# A minibinder against the PTS transporter subunit EIIB of Brachyspira

A phenylalanine on a β-strand was the landmark of the site studied on the Brachyspira PTS transporter subunit EIIB. Two arginines lay on a neighbouring strand, with threonine-bearing loops nearby. Binding was never measured: every structure and outcome described here was computed.

Target sequence: MDIKKIASDIVQVAGKENIISVSSCATRLRLIVKDRSLIDDAKMQAIDGVNGVFFNSNQYQIVLGTEIVKNVYDAVVALGVSGINK

Starting binder, 93 residues: SEKKEVEKYKKELAKILNDYEADAKKNPKDPKEIMNKYFDKLDEPLEALAKIRPDKTKALMKAMDKAMKKNKGNYGFPPEDIAKMLKILKAIQ

Computed backbone of the complex, before any changes:
Amino acid sequence: MDIKKIASDIVQVAGKENIISVSSCATRLRLIVKDRSLIDDAKMQAIDGVNGVFFNSNQYQIVLGTEIVKNVYDAVVALGVSGINK
Amino acid sequence: SEKKEVEKYKKELAKILNDYEADAKKNPKDPKEIMNKYFDKLDEPLEALAKIRPDKTKALMKAMDKAMKKNKGNYGFPPEDIAKMLKILKAIQ
Repeated sequence: MDIKKIASDIVQVAGKENIISVSSCATRLRLIVKDRSLIDDAKMQAIDGVNGVFFNSNQYQIVLGTEIVKNVYDAVVALGVSGINK
Repeated sequence: SEKKEVEKYKKELAKILNDYEADAKKNPKDPKEIMNKYFDKLDEPLEALAKIRPDKTKALMKAMDKAMKKNKGNYGFPPEDIAKMLKILKAIQ
């Protein structure tokens, strides 16, 4: 499982300039985005390692699984997205 | 006490998993919507339990991950995976 490729694909599908911030929880990456309609759910779900996508509580949520979510979060932040985990 | 907090979160997680299964059985036409409703409820008690019992909660999370990966695109936890998660959860002391 290539963490850097997963992160790069997520940022590309969401649109880097469309992402205001990223956070994570036990199972999901949570994106606050400028325009949810710009994100193709089918393309996002097709990314290797993505088990599902939801839009809930004004957040775009990407289910990654507990083993990789932190590493993918770190890789997304390394691509220049503003991380808000504490 | 720490033991009382563990039992609180175990009960909360068990209730969510059982309620999910009942609702999913009653509403089979939109598994993504049902999963989203209950999956979101799991976050707080799951993270709280992980802080208190990290190794044991990791086993539960791995079972969840396996179930989600198995059902990619179909959304949902199959009954056999719910039973496995509940068994793991009951074993957490």

Target residues are labelled as such below, and all others belong to the binder. Helix 2 initially placed K32, M35 and N36 against target F54 and F39 against target T27, R28 and V63, while D40 and D43 formed salt bridges with target R28 and R30. On helix 3, M61 and D65 met target T66, and M68 met target V63. The following loop contributed K72 and Y75. Each mutant was made from, and compared with, the best design so far, called the reference.

## The strand face and the arginine pair

F39L+M61K+M64I was predicted to leave binding about the same, so the reference was kept. L39 retained the phenylalanine's contacts with target T27 and V63 and its backbone hydrogen bond to target R28, but no longer packed against that arginine. K61 added a backbone hydrogen bond to target T66, and position 64 remained marginal.

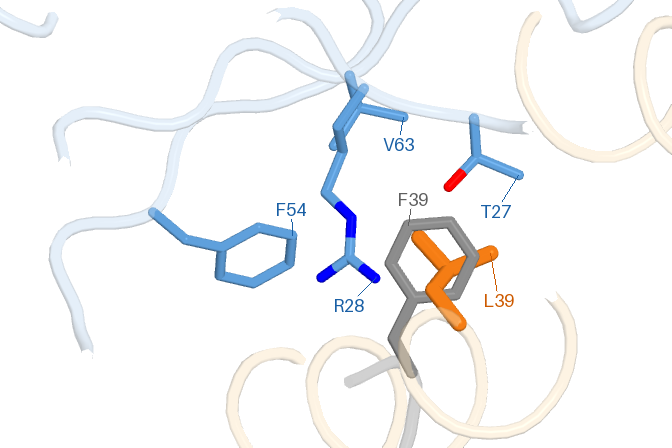
F39L near target T27, R28, F54 and V63, with the old side chain gray, the new one orange and target residues blue. Throughout, dashed lines are the polar contacts of just the one model drawn; the text counts only contacts that most of the models share.

According to the model, M35W+D43W probably lowered affinity sharply. No reliable pose emerged. M35 had rested on target F54 and D43 had paired with both arginines, so added bulk and lost charge were both plausible causes.

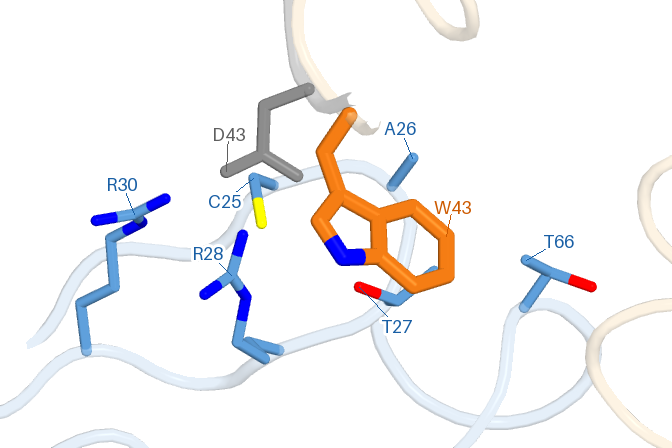
D43W laid onto the earlier pose, with target C25, A26, T27, R28, R30 and T66.

With N36D+F39S+K69S, predicted binding went down. D36 gained salt bridges to target R28 and R30, but D43 lost its bridge to the former. S39 formed hydrogen bonds to target T27 and R28 yet no longer reached target V63, suggesting that polar contacts were a poor exchange for hydrophobic cover.

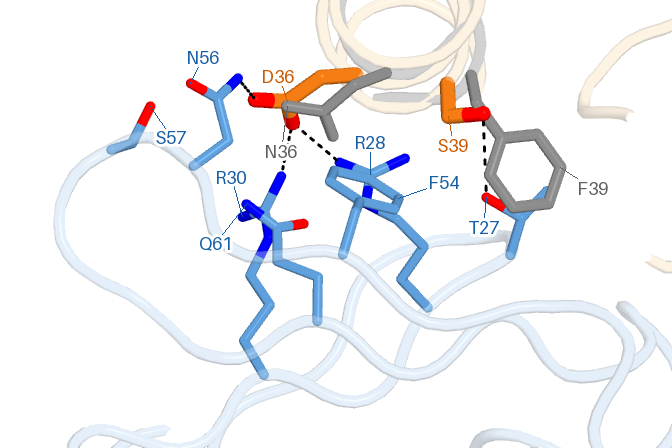
N36D and F39S near target T27, R28, R30, F54 and N56, with the old binder laid onto the new pose.

The computed effect of K32P+N36Q+F39S was reduced engagement of the target. Q36 gained a hydrogen bond to target N56, but P32 lost the lysine's bond to the backbone of target V53, and S39 only grazed the surface. Both P32 and Y75 loosened their contact with target F54.

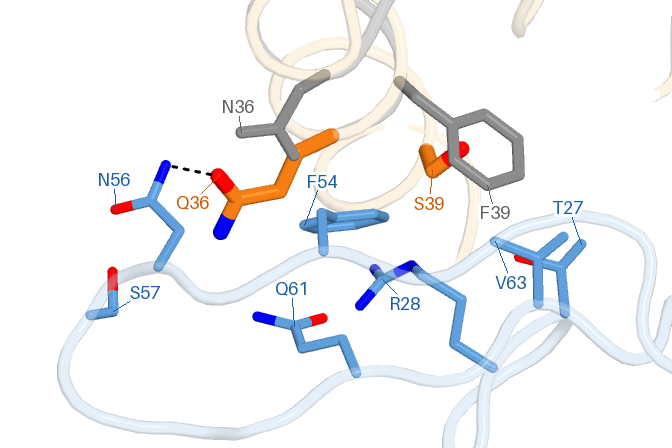
N36Q and F39S near target T27, R28, F54, N56 and V63.

## Helix 2 along the site

When N36E+F39L+L46W was modelled, it appeared to enhance binding, and this mutant became the reference. E36 stayed on target F54 and added a hydrogen bond to target N56, while L39 now packed against target R28 and F54. W46 lay against target A26 and T66, where leucine had scarcely reached the former. Broader coverage may have helped, although no single substitution could be credited.

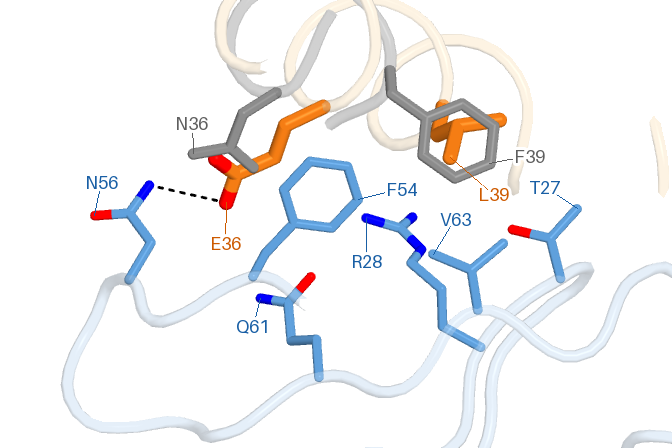
F39L and N36E near target T27, R28, F54 and N56.

E36Q+W46L+K51E was expected to make the binder bind much as before, and the reference stood. Q36 lost the hydrogen bond to target N56, L46 gave up the tryptophan's packing, and position 51 remained out of contact. Neither lost interaction therefore seemed essential, although new packing by L39 on target T27 and K62 on target E67 may have compensated.

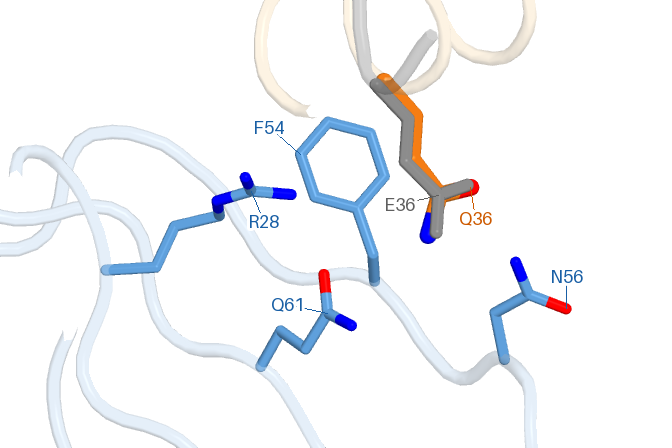
E36Q near target R28, F54, N56 and Q61.

In the model, E36D+E47A+K62P probably cost a great deal of affinity. D36 kept the glutamate's contacts and added a salt bridge to target R28, but A47 lost a hydrogen bond to the backbone of target A26 and a salt bridge to target K70. Proline may also have distorted helix 3, since neighbouring M61 lost its backbone bond to target T66.

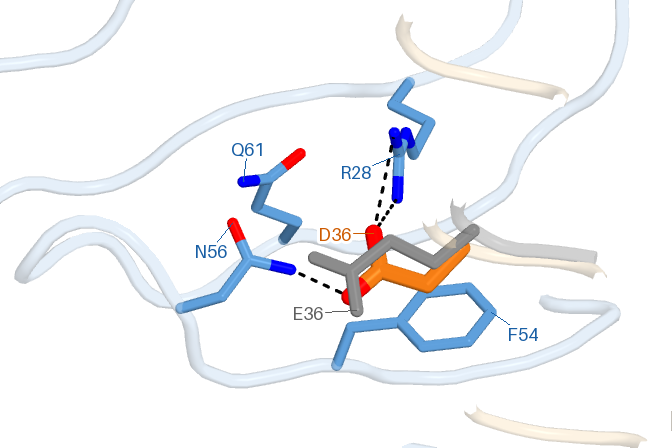
E36D near target R28, F54, N56 and Q61.

For E36H+G73H+Y75F, predicted binding fell. H36 exchanged a hydrogen bond to target N56 for one to target Q61, and H73 lost the glycine's backbone pairing with target N51. F75 still packed against target G52 and F54 but, lacking a hydroxyl, no longer bonded to the backbone of target V53.

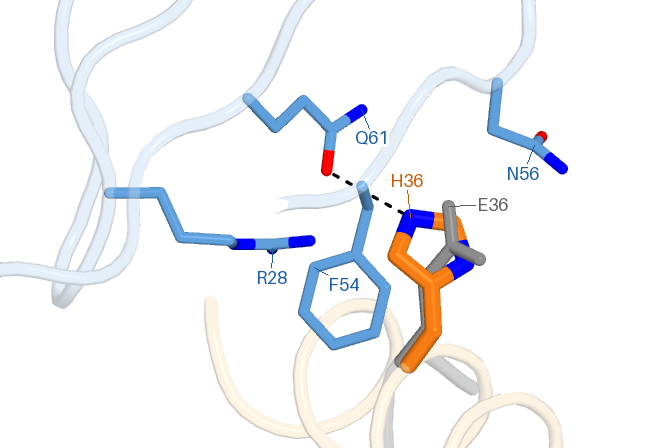
E36H near target R28, F54, N56 and Q61.

## Helix 3 and the middle of the interface

The modelled effect of D55E+M68L was improved engagement, and both substitutions entered the reference. L68 met target T27, N51 and V63, just as methionine had, while position 55 made no lasting contact. The contacts did not explain the gain, though a less flexible leucine may have fitted the patch at lower entropic cost.

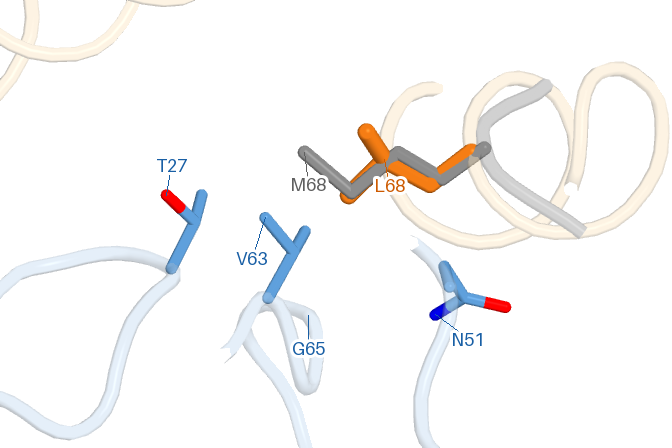
M68L near target T27, N51, V63 and G65.

E36D+L68S+K69F appeared in the prediction to impair binding severely. D36 lost contact with target N56, and the small, polar S68 withdrew from target T27 and V63. F69 gained packing against target N51, which presumably could not replace the leucine's hydrophobic contacts.

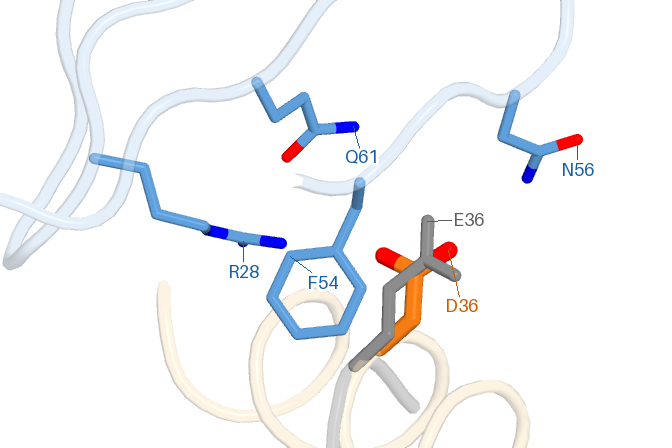
E36D beside target R28, F54, N56 and Q61.

E36N+M61Q+M64I was predicted to make the binder bind less well. N36 formed a hydrogen bond with target R28 instead of target N56. Q61 bonded to target T66 through its side chain rather than its backbone, and I64 largely lost the methionine's packing there. The shorter side chains at 36 and 64 may have thinned the interface.

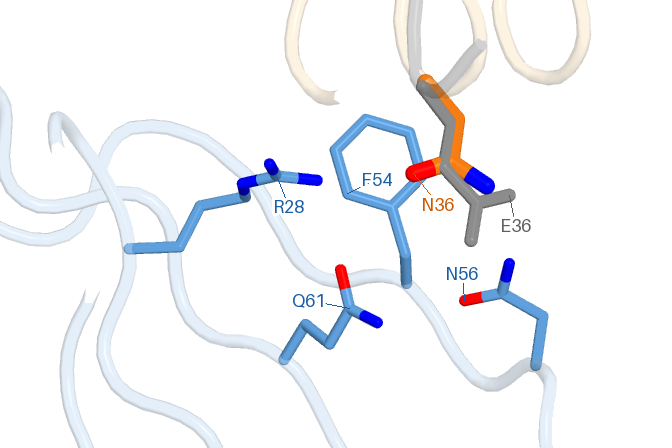
E36N near target R28, F54, N56 and Q61.

By the model's account, E36Y+L39V probably lowered affinity. Y36 packed against target F54 and N56 but made no hydrogen bond. V39 stayed on target R28 and lost target F54, suggesting that hydrophobicity without sufficient reach was not enough.

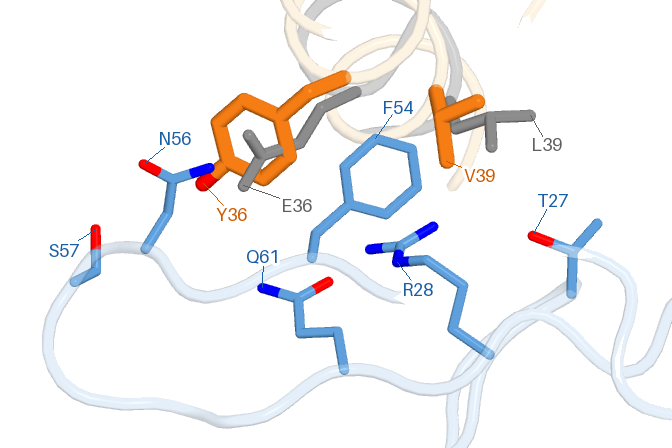
E36Y and L39V near target T27, R28, F54 and N56.

With L39R+K62E+L68F, predicted binding dropped steeply, and no dependable pose was found. In the earlier arrangement, R39 would have brought positive charge beside target R28, E62 negative charge near target E67, and F68 a larger ring onto the leucine's patch. Any of these could have contributed.

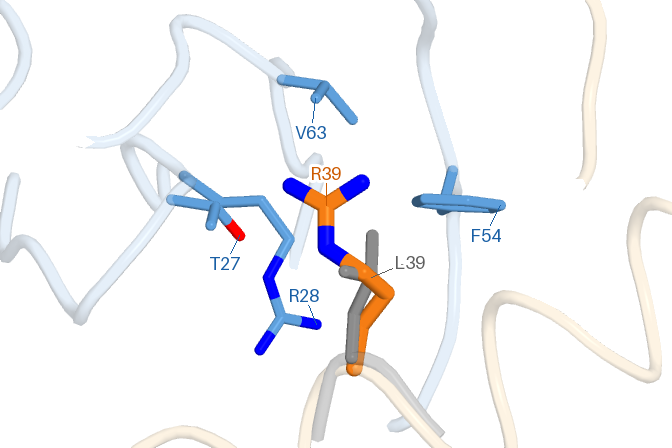
L39R laid onto the earlier pose, with target T27, R28, F54 and V63.

## The flanking loops and the strand edge

The computed effect of E36Y+D43G+E47K was greatly reduced engagement. G43 lost both arginine salt bridges, and neither it nor K47 kept the hydrogen bonds to the backbone of target A26. Y36 moved from target N56 towards target V63, while K32 and M35 left target F54. Removing two carboxylates plausibly freed helix 2 to shift.

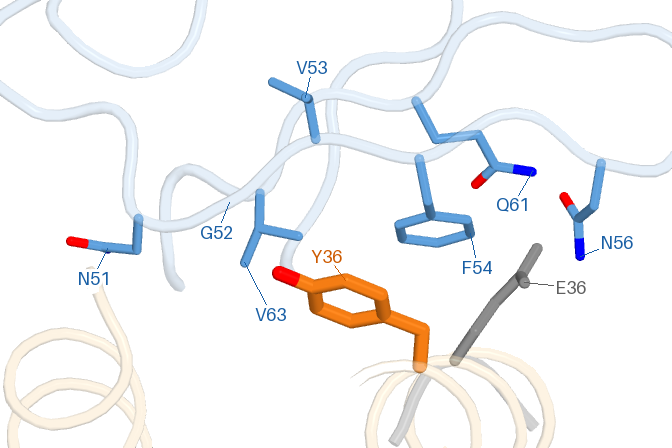
E36Y near target G52, V53, F54, N56 and V63.

When L39E+D65E was modelled, it appeared to weaken binding greatly, leaving no credible pose. E39 would have put charge where leucine had packed against target R28 and F54. D65 had bonded to target T66 and to the backbone of target T66 and E67. A longer acid may have misfitted this loop or aggravated repulsion from target E67.

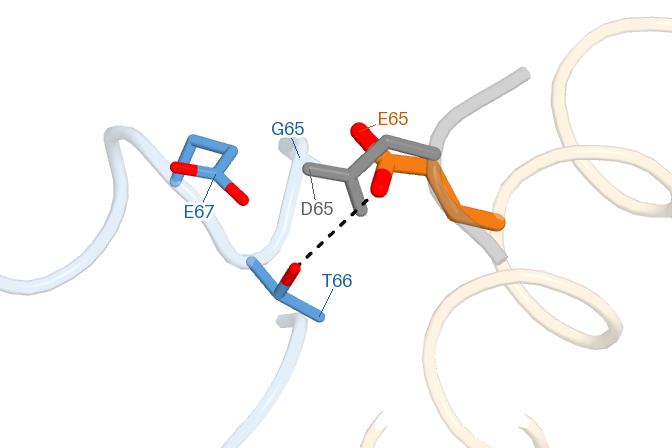
D65E near target G65, T66 and E67.

L68T+K72W was expected to make the binder bind far less well. T68 left target T27 and only brushed target N51 and V63. W72 spread across target N51, G52, F54 and V63, but lost the lysine's hydrogen bonds to the backbone of target Q45 and V50. Aromatic packing apparently did not make up for these losses.

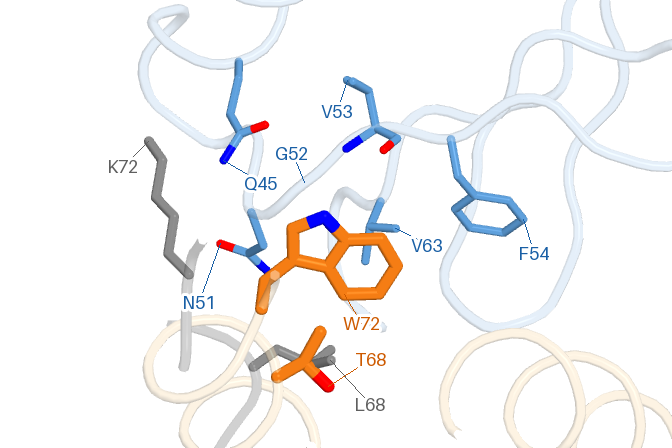
K72W and L68T near target Q45, N51, G52, F54 and V63, with the old binder laid onto the new pose.

According to the model, K32R+L68M+K87E probably reduced affinity. R32 and M68 reproduced their predecessors' contacts, and position 87 lay outside the interface, so the contacts offered no explanation. The result agreed with a preference for leucine at 68 without isolating it.

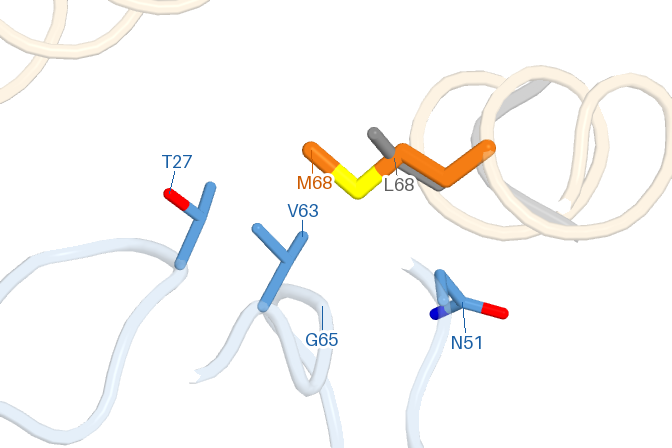
L68M near target T27, N51, V63 and G65.

For K11A+A50V+M61K, predicted binding went up, and the mutant became the reference. K61 preserved the methionine's packing and backbone bond at target T66, while positions 11 and 50 had no sustained target contact. Attraction between lysine and nearby target E67 was conceivable, but no salt bridge appeared, and M61K had earlier been part of a neutral mutant. The cause remained unresolved.

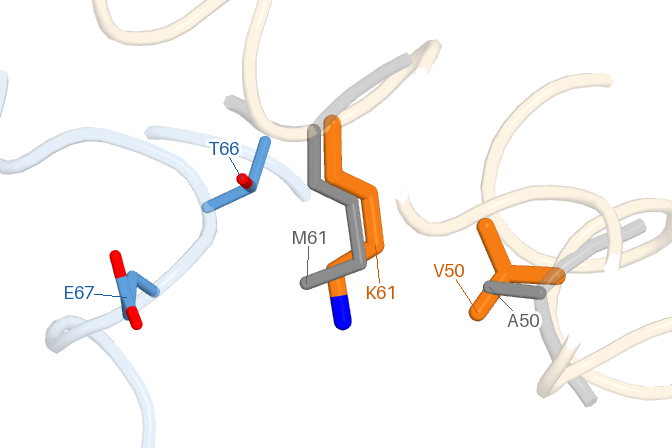
M61K and A50V, with target T66 and E67.

The modelled effect of K32S+E47P+G73A was a large reduction in engagement. S32 bonded to target N56 instead of the backbone of target V53, P47 lost its hold on target A26, and A73 made no persistent contact. L39 also left target F54 and D43 lost its bridge to target R28, consistent with proline disturbing helix 2.

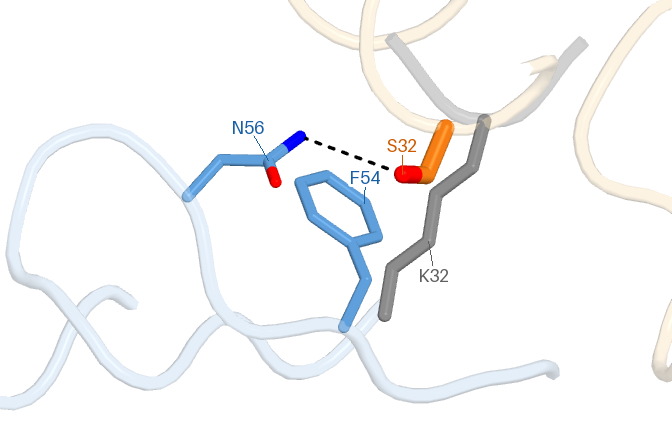
K32S near target F54 and N56, with the old binder laid onto the new pose.

## What the target wants from a binder

The best design carried K11A+N36E+F39L+L46W+A50V+D55E+M61K+M68L. It was predicted to bind far better than the starting binder, and its interface was modelled with confidence.

Final binder: SEKKEVEKYKAELAKILNDYEADAKKNPKDPKEIMEKYLDKLDEPWEALVKIRPEKTKALKKAMDKALKKNKGNYGFPPEDIAKMLKILKAIQ

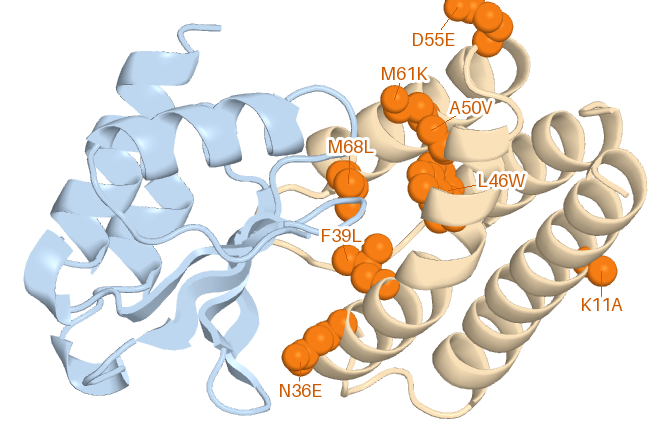
The final complex, with the target pale blue, the binder pale orange and side chains that differ from the start as orange spheres.

Because substitutions were always combined, preferences at single positions remained inferences. The predictions favored a hydrophobic core: M35 and L39 against target F54, and L68 against target T27, N51 and V63. Phenylalanine at 39 and methionine at 68 were workable, whereas mutants with small or charged residues at 39, or with serine, threonine or phenylalanine at 68, fared worse.

Around this core, the predictions favored carboxylates: D40 and D43 for target R28 and R30, E47 for the backbone of target A26, and D65 for the loop at target T66. K32, K72 and the Y75 hydroxyl supplied hydrogen bonds to the backbone around target V50 to V53. E36 reached target N56, while W46, K61 and M64 covered target T66, although glutamine at 36 with leucine at 46 was tolerated.

The changes to avoid, on these predictions, were prolines in the contacting helices, tryptophan in place of the polar anchors at 43 and 72, and new contacts gained at the expense of the hydrophobic core or the existing acidic anchors.